Editing a nanobody against an XRE family transcriptional regulator

An aspartate on a helix near the start of this XRE family transcriptional regulator sits among the nanobody's tyrosine and arginine side chains, its negative charge a focus for the interface. Every effect on binding described here, like every structure, is predicted by a model and not measured at the bench.

The target sequence is: MPYSQDIIDKIGETPKSLGNQLGRWAIYHDFSVVRIAKALGVTRQTVYNWFLGKDIFPAYRDRAEWMLKILQSSHNAEDAWRKVCKDLNLEP

The starting nanobody is: DVQLQASGGGSVQAGGSLRLSCVASQNISGLVTVGWYRQVPGSQRERVALIRRGRISYAGSVEGRFTISRDNAKNSIYLQMNNLKPEDSAVYYCRAFSLDQYWGQGTQVTVSS

This is the structural model for those sequences.
């Protein structure tokens, strides 16, 4: 259970943005913030702030869109992580 | 896009029971989270009971007295409320979500001593 119900409720009450949609799809798959932070090279707190509507700095927008597309095209968290690891040449 | 219709509220004496029902306009088998929230005027909505990916949780104040269930074949979510107390009086809302959030209109529960 990578997400508490409190954070799930807050994300669901936040207006849609790129970062908020990333959070909604992460929750949908139970895809952890730790994996997102690792893949994007940012802190977990940065990822949570994006989920709650903070603007994504331009330097990270393409990475966030890439991650969102992977989550949207995946069957589950492990499928998504496999795709992330393939694209980034990371060990699964 | 998904519409939720809640029913089953009413007035009951303390110690009594009520069963709330929530019917969805579409198939709910793919919904990751379904649940019940309640609100007393002037307060924030409070989580009462949830089913998330098959795991059930309750607010501490209702555990042992309330039972949430879902029937995917009937597109329905239920809240069985036993041994009701005056502090259970509130408007009860059903909720469902996966990517988008859906709320039902509230159903009033009033418990008199």
């Amino acid at each position: 259970m990578p997400y508490s119900q409190d954070i799930i409720d807050k994300i669901g009450e936040t207006p849609k943005s790129l970062g908020n949609q990333l959070g909604r799809w992460a929750i949908y798959h139970d895809f952890s913030v730790v994996r997102i932070a690792k893949a994007l090279g940012v802190t977990r707190q940065t990822v949570y702030n994006w989920f709650l509507g903070k603007d994504i700095f331009p330097a990270y927008r393409d990475r966030a869109e890439w991650m969102l597309k992977i989550l949207q095209s995946s069957h589950n968290a492990e499928d998504a992580w496999r795709k992330v690891c393939k694209d980034l040449n990371l060990e699964p | 896009d998904v519409q939720l219709q809640a029913s089953g509220g009413g007035s009951v004496q303390a110690g009594g029971s009520l069963r709330l029902s929530c019917v969805a306009s579409q198939n709910i088998s793919g919904l990751v989270t379904v649940g019940w929230y309640r609100q007393v005027p002037g307060s924030q909505r409070e989580r009462v009971a949830l089913i998330r990916r098959g795991r059930i949780s309750y607010a501490g104040s209702v555990e042992g007295r309330f039972t949430i269930s879902r029937d995917n074949a009937k597109n329905s979510i239920y809240l069985q409320m036993n041994n009701l107390k005056p502090e259970d009086s509130a408007v009860y809302y059903c909720r469902a979500f996966s990517l988008d959030q859906y709320w039902g209109q509230g159903t009033q529960v009033t418990v008199s001593s």

Numbering runs sequentially along each chain, with no antibody scheme. The aspartate is target D9, held by binder Y37, R47 and R95. It shares a helix with Q5, D6, I8 and G12, while a second helical stretch presents R24, W25, I27 and Y28. Target Y3, K16 and D30 lie in loops. All edits are to the binder, and each mutant is compared with the template, the best design so far.

The first mutant is L31I+I56P+S98A. L31 in CDR1 and I56 in CDR2 have no lasting hold on the target, and S98 in CDR3 only grazes target R24 and Y28. Carrying these edits, the binder is predicted to bind as before. None of the new residues makes a steady contact, and binder R55 leaves target M1, so these peripheral touches probably matter little. The template stays.

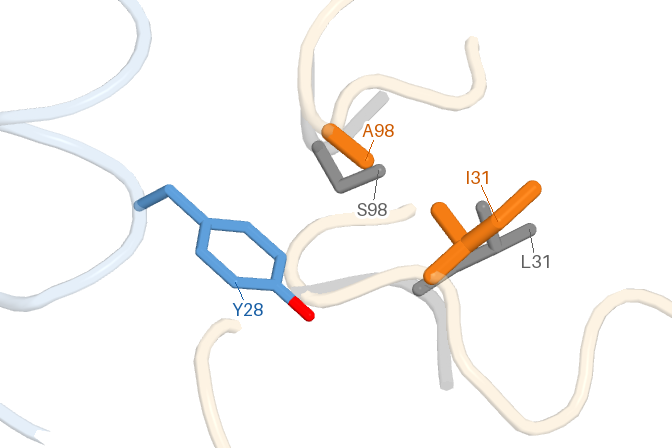
S98A and L31I near target Y28, with old side chains gray, new ones orange and target residues blue. Throughout, dashed lines are the polar contacts of just the one model drawn; the text counts only contacts that most of the models share.

Next, L50P replaces a CDR2 leucine that rests against target Q5. This mutant shows no real change in predicted affinity and is not kept. Proline still reaches Q5, suggesting that a smaller nonpolar side chain can do the same job.

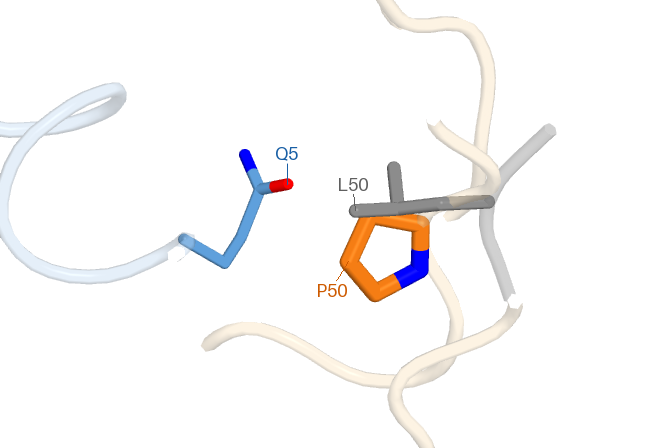
L50P beside target Q5.

R52K+R95K exchanges two arginines for lysines. R52 in CDR2 lies against target I8, hydrogen-bonds to the I27 backbone and forms a salt bridge with D30; R95 in CDR3 pairs with target D9. With these edits, the modelled association improves greatly, and this becomes the template. K95 keeps the D9 bridge, while K52 trades the old contacts for a hydrogen bond to the target Y3 backbone. Binder T33 now meets target Q5, F97 reaches I27 and D100 pairs with R24, although binder R53 loses its D30 bridge and R55 leaves M1. The slimmer lysines may let the loops settle better, but neither can be credited alone.

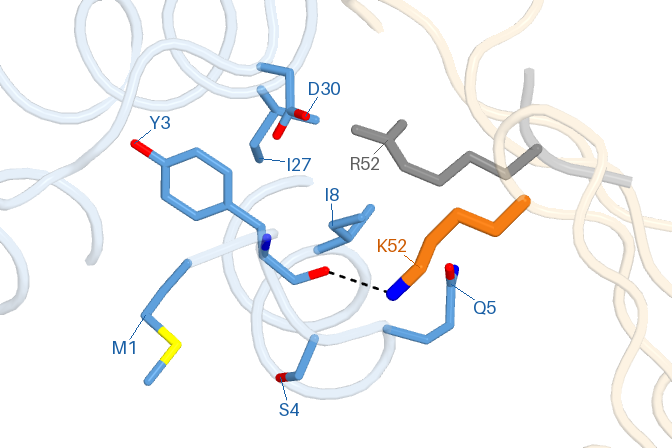
R52K with target Y3, Q5, I8, I27 and D30 among the surrounding residues.

L50P returns on the new template, where the leucine still touches target Q5. The binder is again expected to bind about as readily, and the template stands. Proline keeps that contact, and binder Y37, R47 and K52 add contacts with target Q5, D6 and I8, respectively. Extra contacts need not mean a better design.

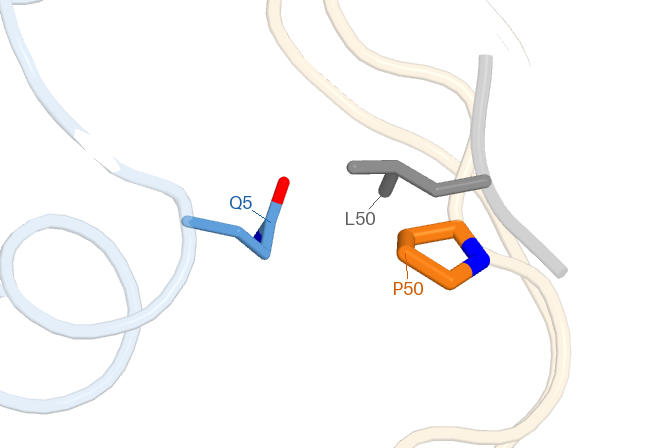
L50P and target Q5.

K52H+L99D changes the lysine bonded to target Y3 and a CDR3 leucine that nestles against target R24, W25 and Y28, its backbone hydrogen-bonded to R24. The mutant suffers a large loss in predicted affinity and is dropped. The model cannot place it reliably, so there are no new contacts to read. A carboxylate plausibly suits the aromatic patch poorly, though the shorter histidine may also miss Y3.

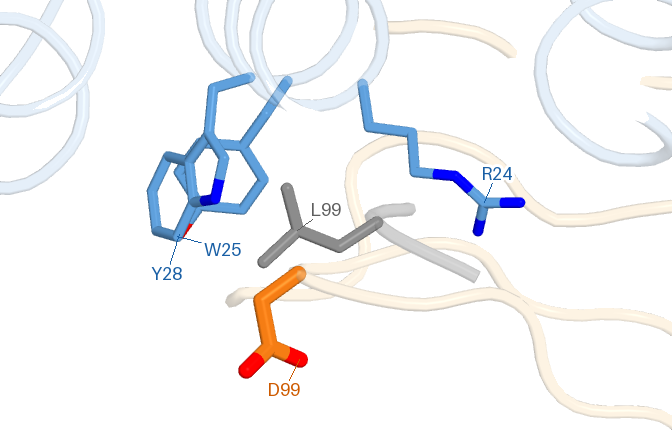
L99D by target R24, W25 and Y28.

In G30K+T33V+K95R, binder G30 in CDR1 starts with no steady contact, T33 touches and hydrogen-bonds to target Q5, and K95 pairs with target D9. The computed association deteriorates sharply, leaving the template in place. K30 brushes target Y28, R95 keeps the bridge, and V33 lies against target Q5 and I8 but has no hydroxyl to bond with. That lost bond is one candidate cause; reversing the earlier lysine edit is another.

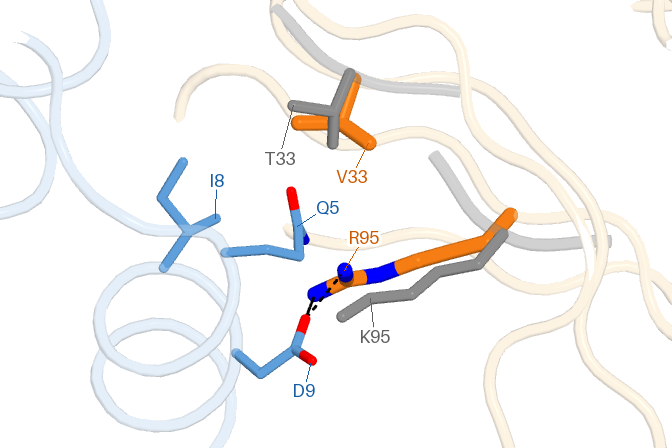
T33V and K95R with target Q5, I8 and D9.

F97Y+S98P+D100L reworks CDR3, where F97 covers target I8 and I27, S98 skims R24 and Y28, and D100 forms salt bridges with K16 and R24. The binder is now predicted to bind far less readily and is set aside. No trustworthy arrangement emerges. Leucine cannot pair with the basic residues, proline may distort the loop, and tyrosine brings a hydroxyl to a nonpolar spot; any could contribute.

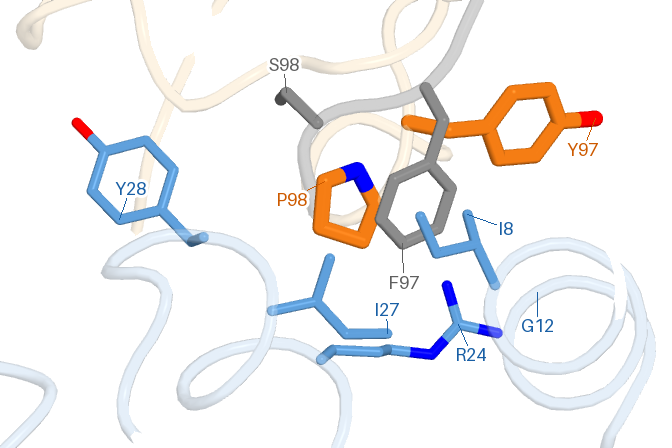
F97Y and S98P near target I8, G12, R24, I27 and Y28.

F97I alone replaces the ring that spans target I8 and I27. It gives a large loss in predicted affinity and is not adopted. Isoleucine retains I8 but misses I27, and binder T33 no longer rests on target Q5, although Q101 gains a hydrogen bond to the I8 backbone. On this template, the smaller side chain seems to leave the interface poorly filled.

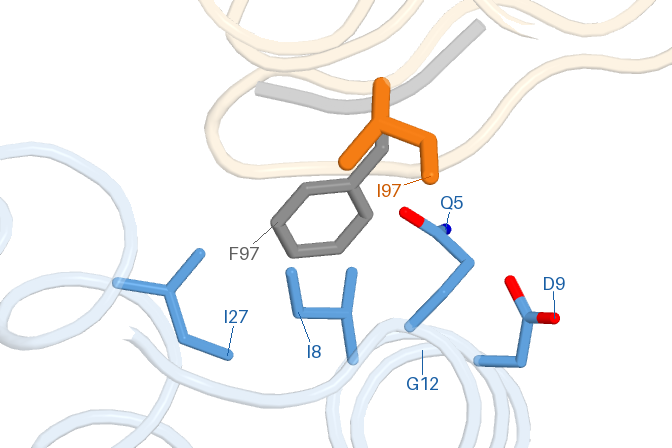
F97I among target Q5, I8, D9, G12 and I27.

S57T adds a methyl group to a CDR2 residue with no regular target contact. The modelled association holds, as does the template. Threonine is also out of reach, which probably explains the indifference.

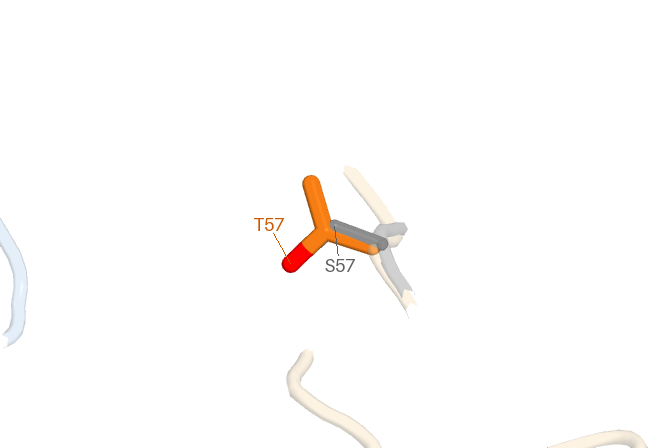
S57T, with no target residue close enough to draw.

R53H+L99M alters the CDR2 arginine that touches target D30 and hydrogen-bonds to the I27 and Y28 backbone, along with the leucine against target R24, W25 and Y28. This binder is expected to bind much less readily and is discarded. Its placement is uncertain. Histidine may be too short to replace arginine's bonds to the end of the helix, but flexible methionine could share the blame.

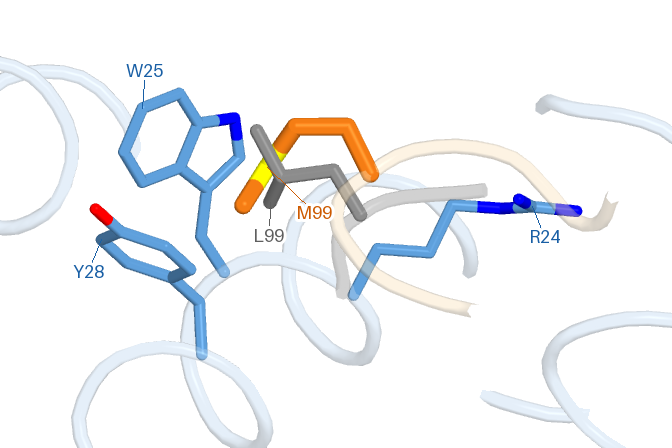
L99M with target R24, W25 and Y28.

L50Y puts an aromatic ring where leucine meets target Q5. The result is a gain in predicted affinity and a new template. Y50 keeps the Q5 contact, and binder F97 now also reaches target G12. Since leucine and proline perform alike here, the gain may come from the ring's broader face against the glutamine.

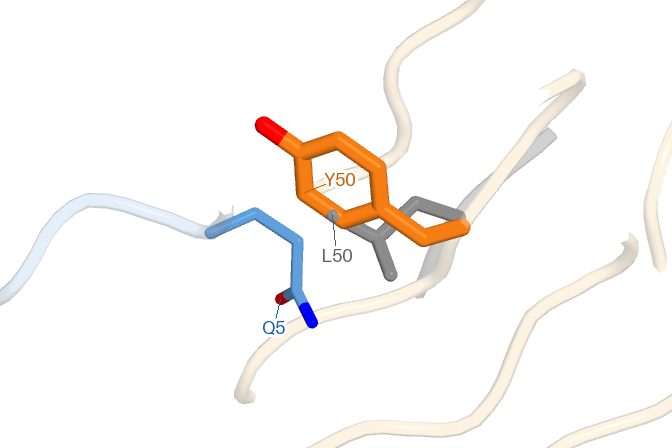
L50Y next to target Q5.

L31F+F97I+Q101T follows. L31 has no steady contact, F97 touches target I8, G12 and I27, and Q101 in CDR3 rests on target G12. The computed association improves, and all three edits enter the template. F31 stays clear of the target, I97 keeps only I8, and T101 just grazes G12, so the contacts do not explain the gain. F97I was costly alone, and its effect apparently depends on its company, perhaps Y50 or the accompanying edits.

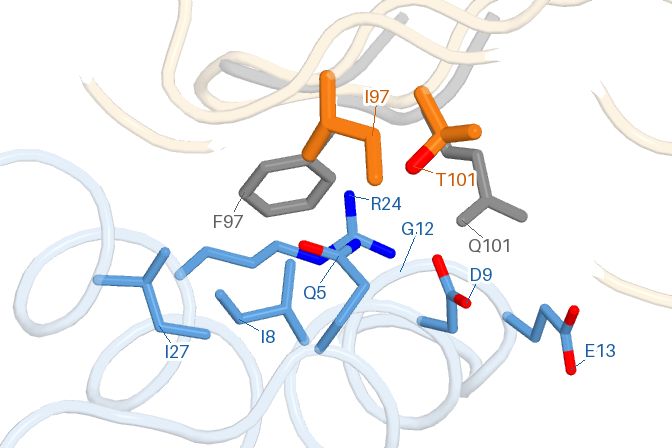
F97I and Q101T near target I8, G12, I27 and neighboring residues.

D100E lengthens the acid that pairs with target K16 and R24. The binder is predicted to bind as before, so D100 stays. Glutamate makes the same salt bridges, suggesting that charge matters more than exact length.

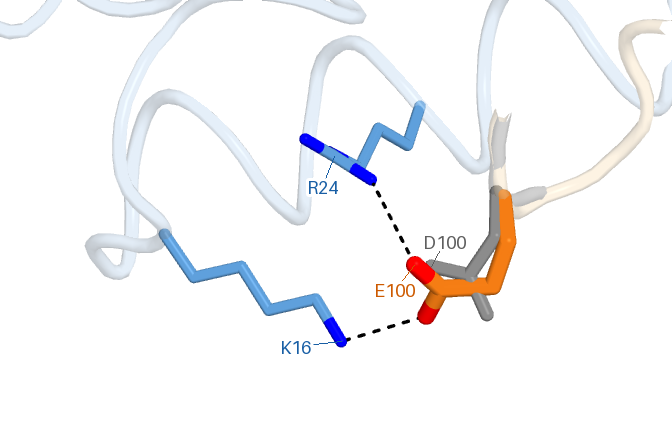
D100E with target K16 and R24.

T33D+Y50F changes two neighbors of target Q5: both touch it, and T33 also hydrogen-bonds to it. The mutant shows a steep loss in predicted affinity and is rejected. The model finds no dependable fit. A new negative charge near the target's acidic helix may be unwelcome, though removing the tyrosine hydroxyl is not tested separately.

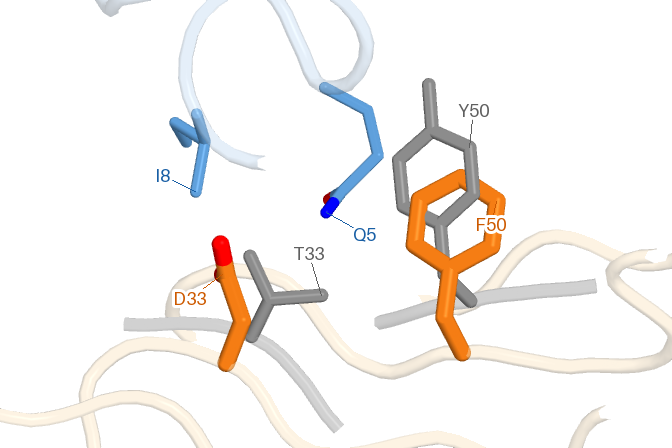
T33D and Y50F near target Q5 and I8.

In V32I+K95R+T101P, V32 in CDR1 starts against target I27, K95 pairs with D9, and T101 skims G12. The modelled association deteriorates, and the template is retained. I32 adds target Y28, R95 adds a bridge to E13, P101 sits on G12, and binder W103 hydrogen-bonds to E13. However, binder R53 leaves target D30 and L99 loses its backbone bond to R24. The new contacts may come at the cost of CDR3's fit against the second helix.

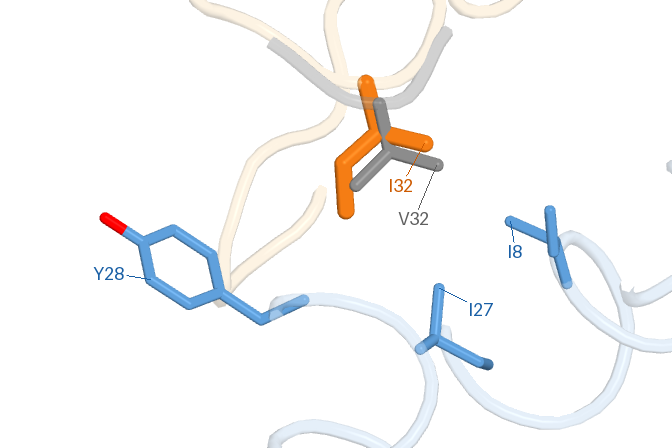
V32I with target I8, I27 and Y28.

S98R+L99I changes the serine that grazes target Y28 and the leucine lodged against R24, W25 and Y28. The binder is expected to bind about as readily, and the template is unchanged. R98 and binder V32 now lean on Y28, while I99 keeps the leucine's side-chain contacts without the backbone bond. The added packing may offset that loss.

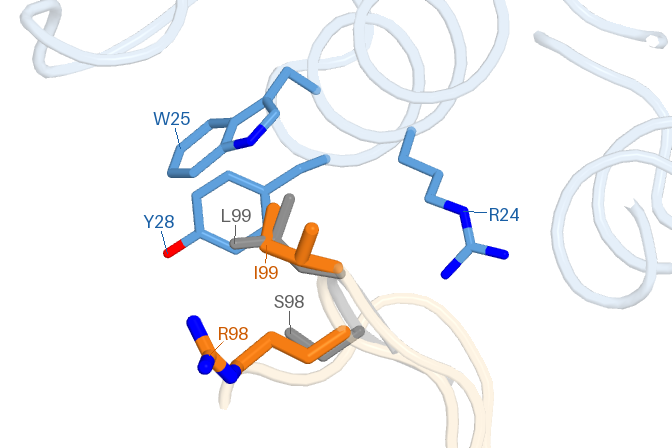
L99I and S98R against target R24, W25 and Y28.

The best design overall carries L31F+L50Y+R52K+R95K+F97I+Q101T. Its predicted binding is far better than the start's, and its interface is modelled with confidence.

Its sequence is: DVQLQASGGGSVQAGGSLRLSCVASQNISGFVTVGWYRQVPGSQRERVAYIKRGRISYAGSVEGRFTISRDNAKNSIYLQMNNLKPEDSAVYYCKAISLDTYWGQGTQVTVSS

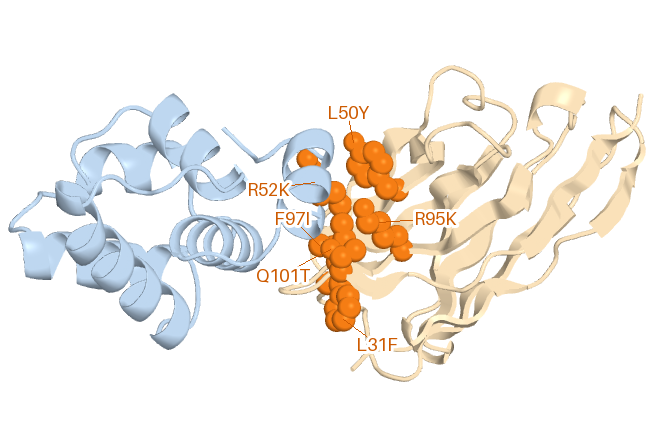
The final complex, with the target pale blue, the binder pale orange and side chains that differ from the start as orange spheres.

The predictions favor a binder that answers target D6 and D9 with positive charge, through R47 and K95, supported by a hydrogen bond from Y37. Lysines at binder 52 and 95 are favored as a pair, with K52 reaching the target Y3 backbone. Around target Q5, the preferred side chains are a hydrogen-bonding threonine at 33 and tyrosine at 50. Target I8 takes a nonpolar residue at 97, whose best size depends on the other edits. Along the second helix, the favored arrangement has a branched nonpolar residue at 99 against target W25 and Y28, R53 bonded to the I27 and Y28 backbone, and either acid at 100 for target K16 and R24.

The predictions argue against F97I without supporting changes. They also urge caution with an acid at binder 33 or 99, losing the hydroxyl at 33 or the charge at 100, histidine at 52 or 53, and a return to arginine at 95, although each of these appears only alongside other edits.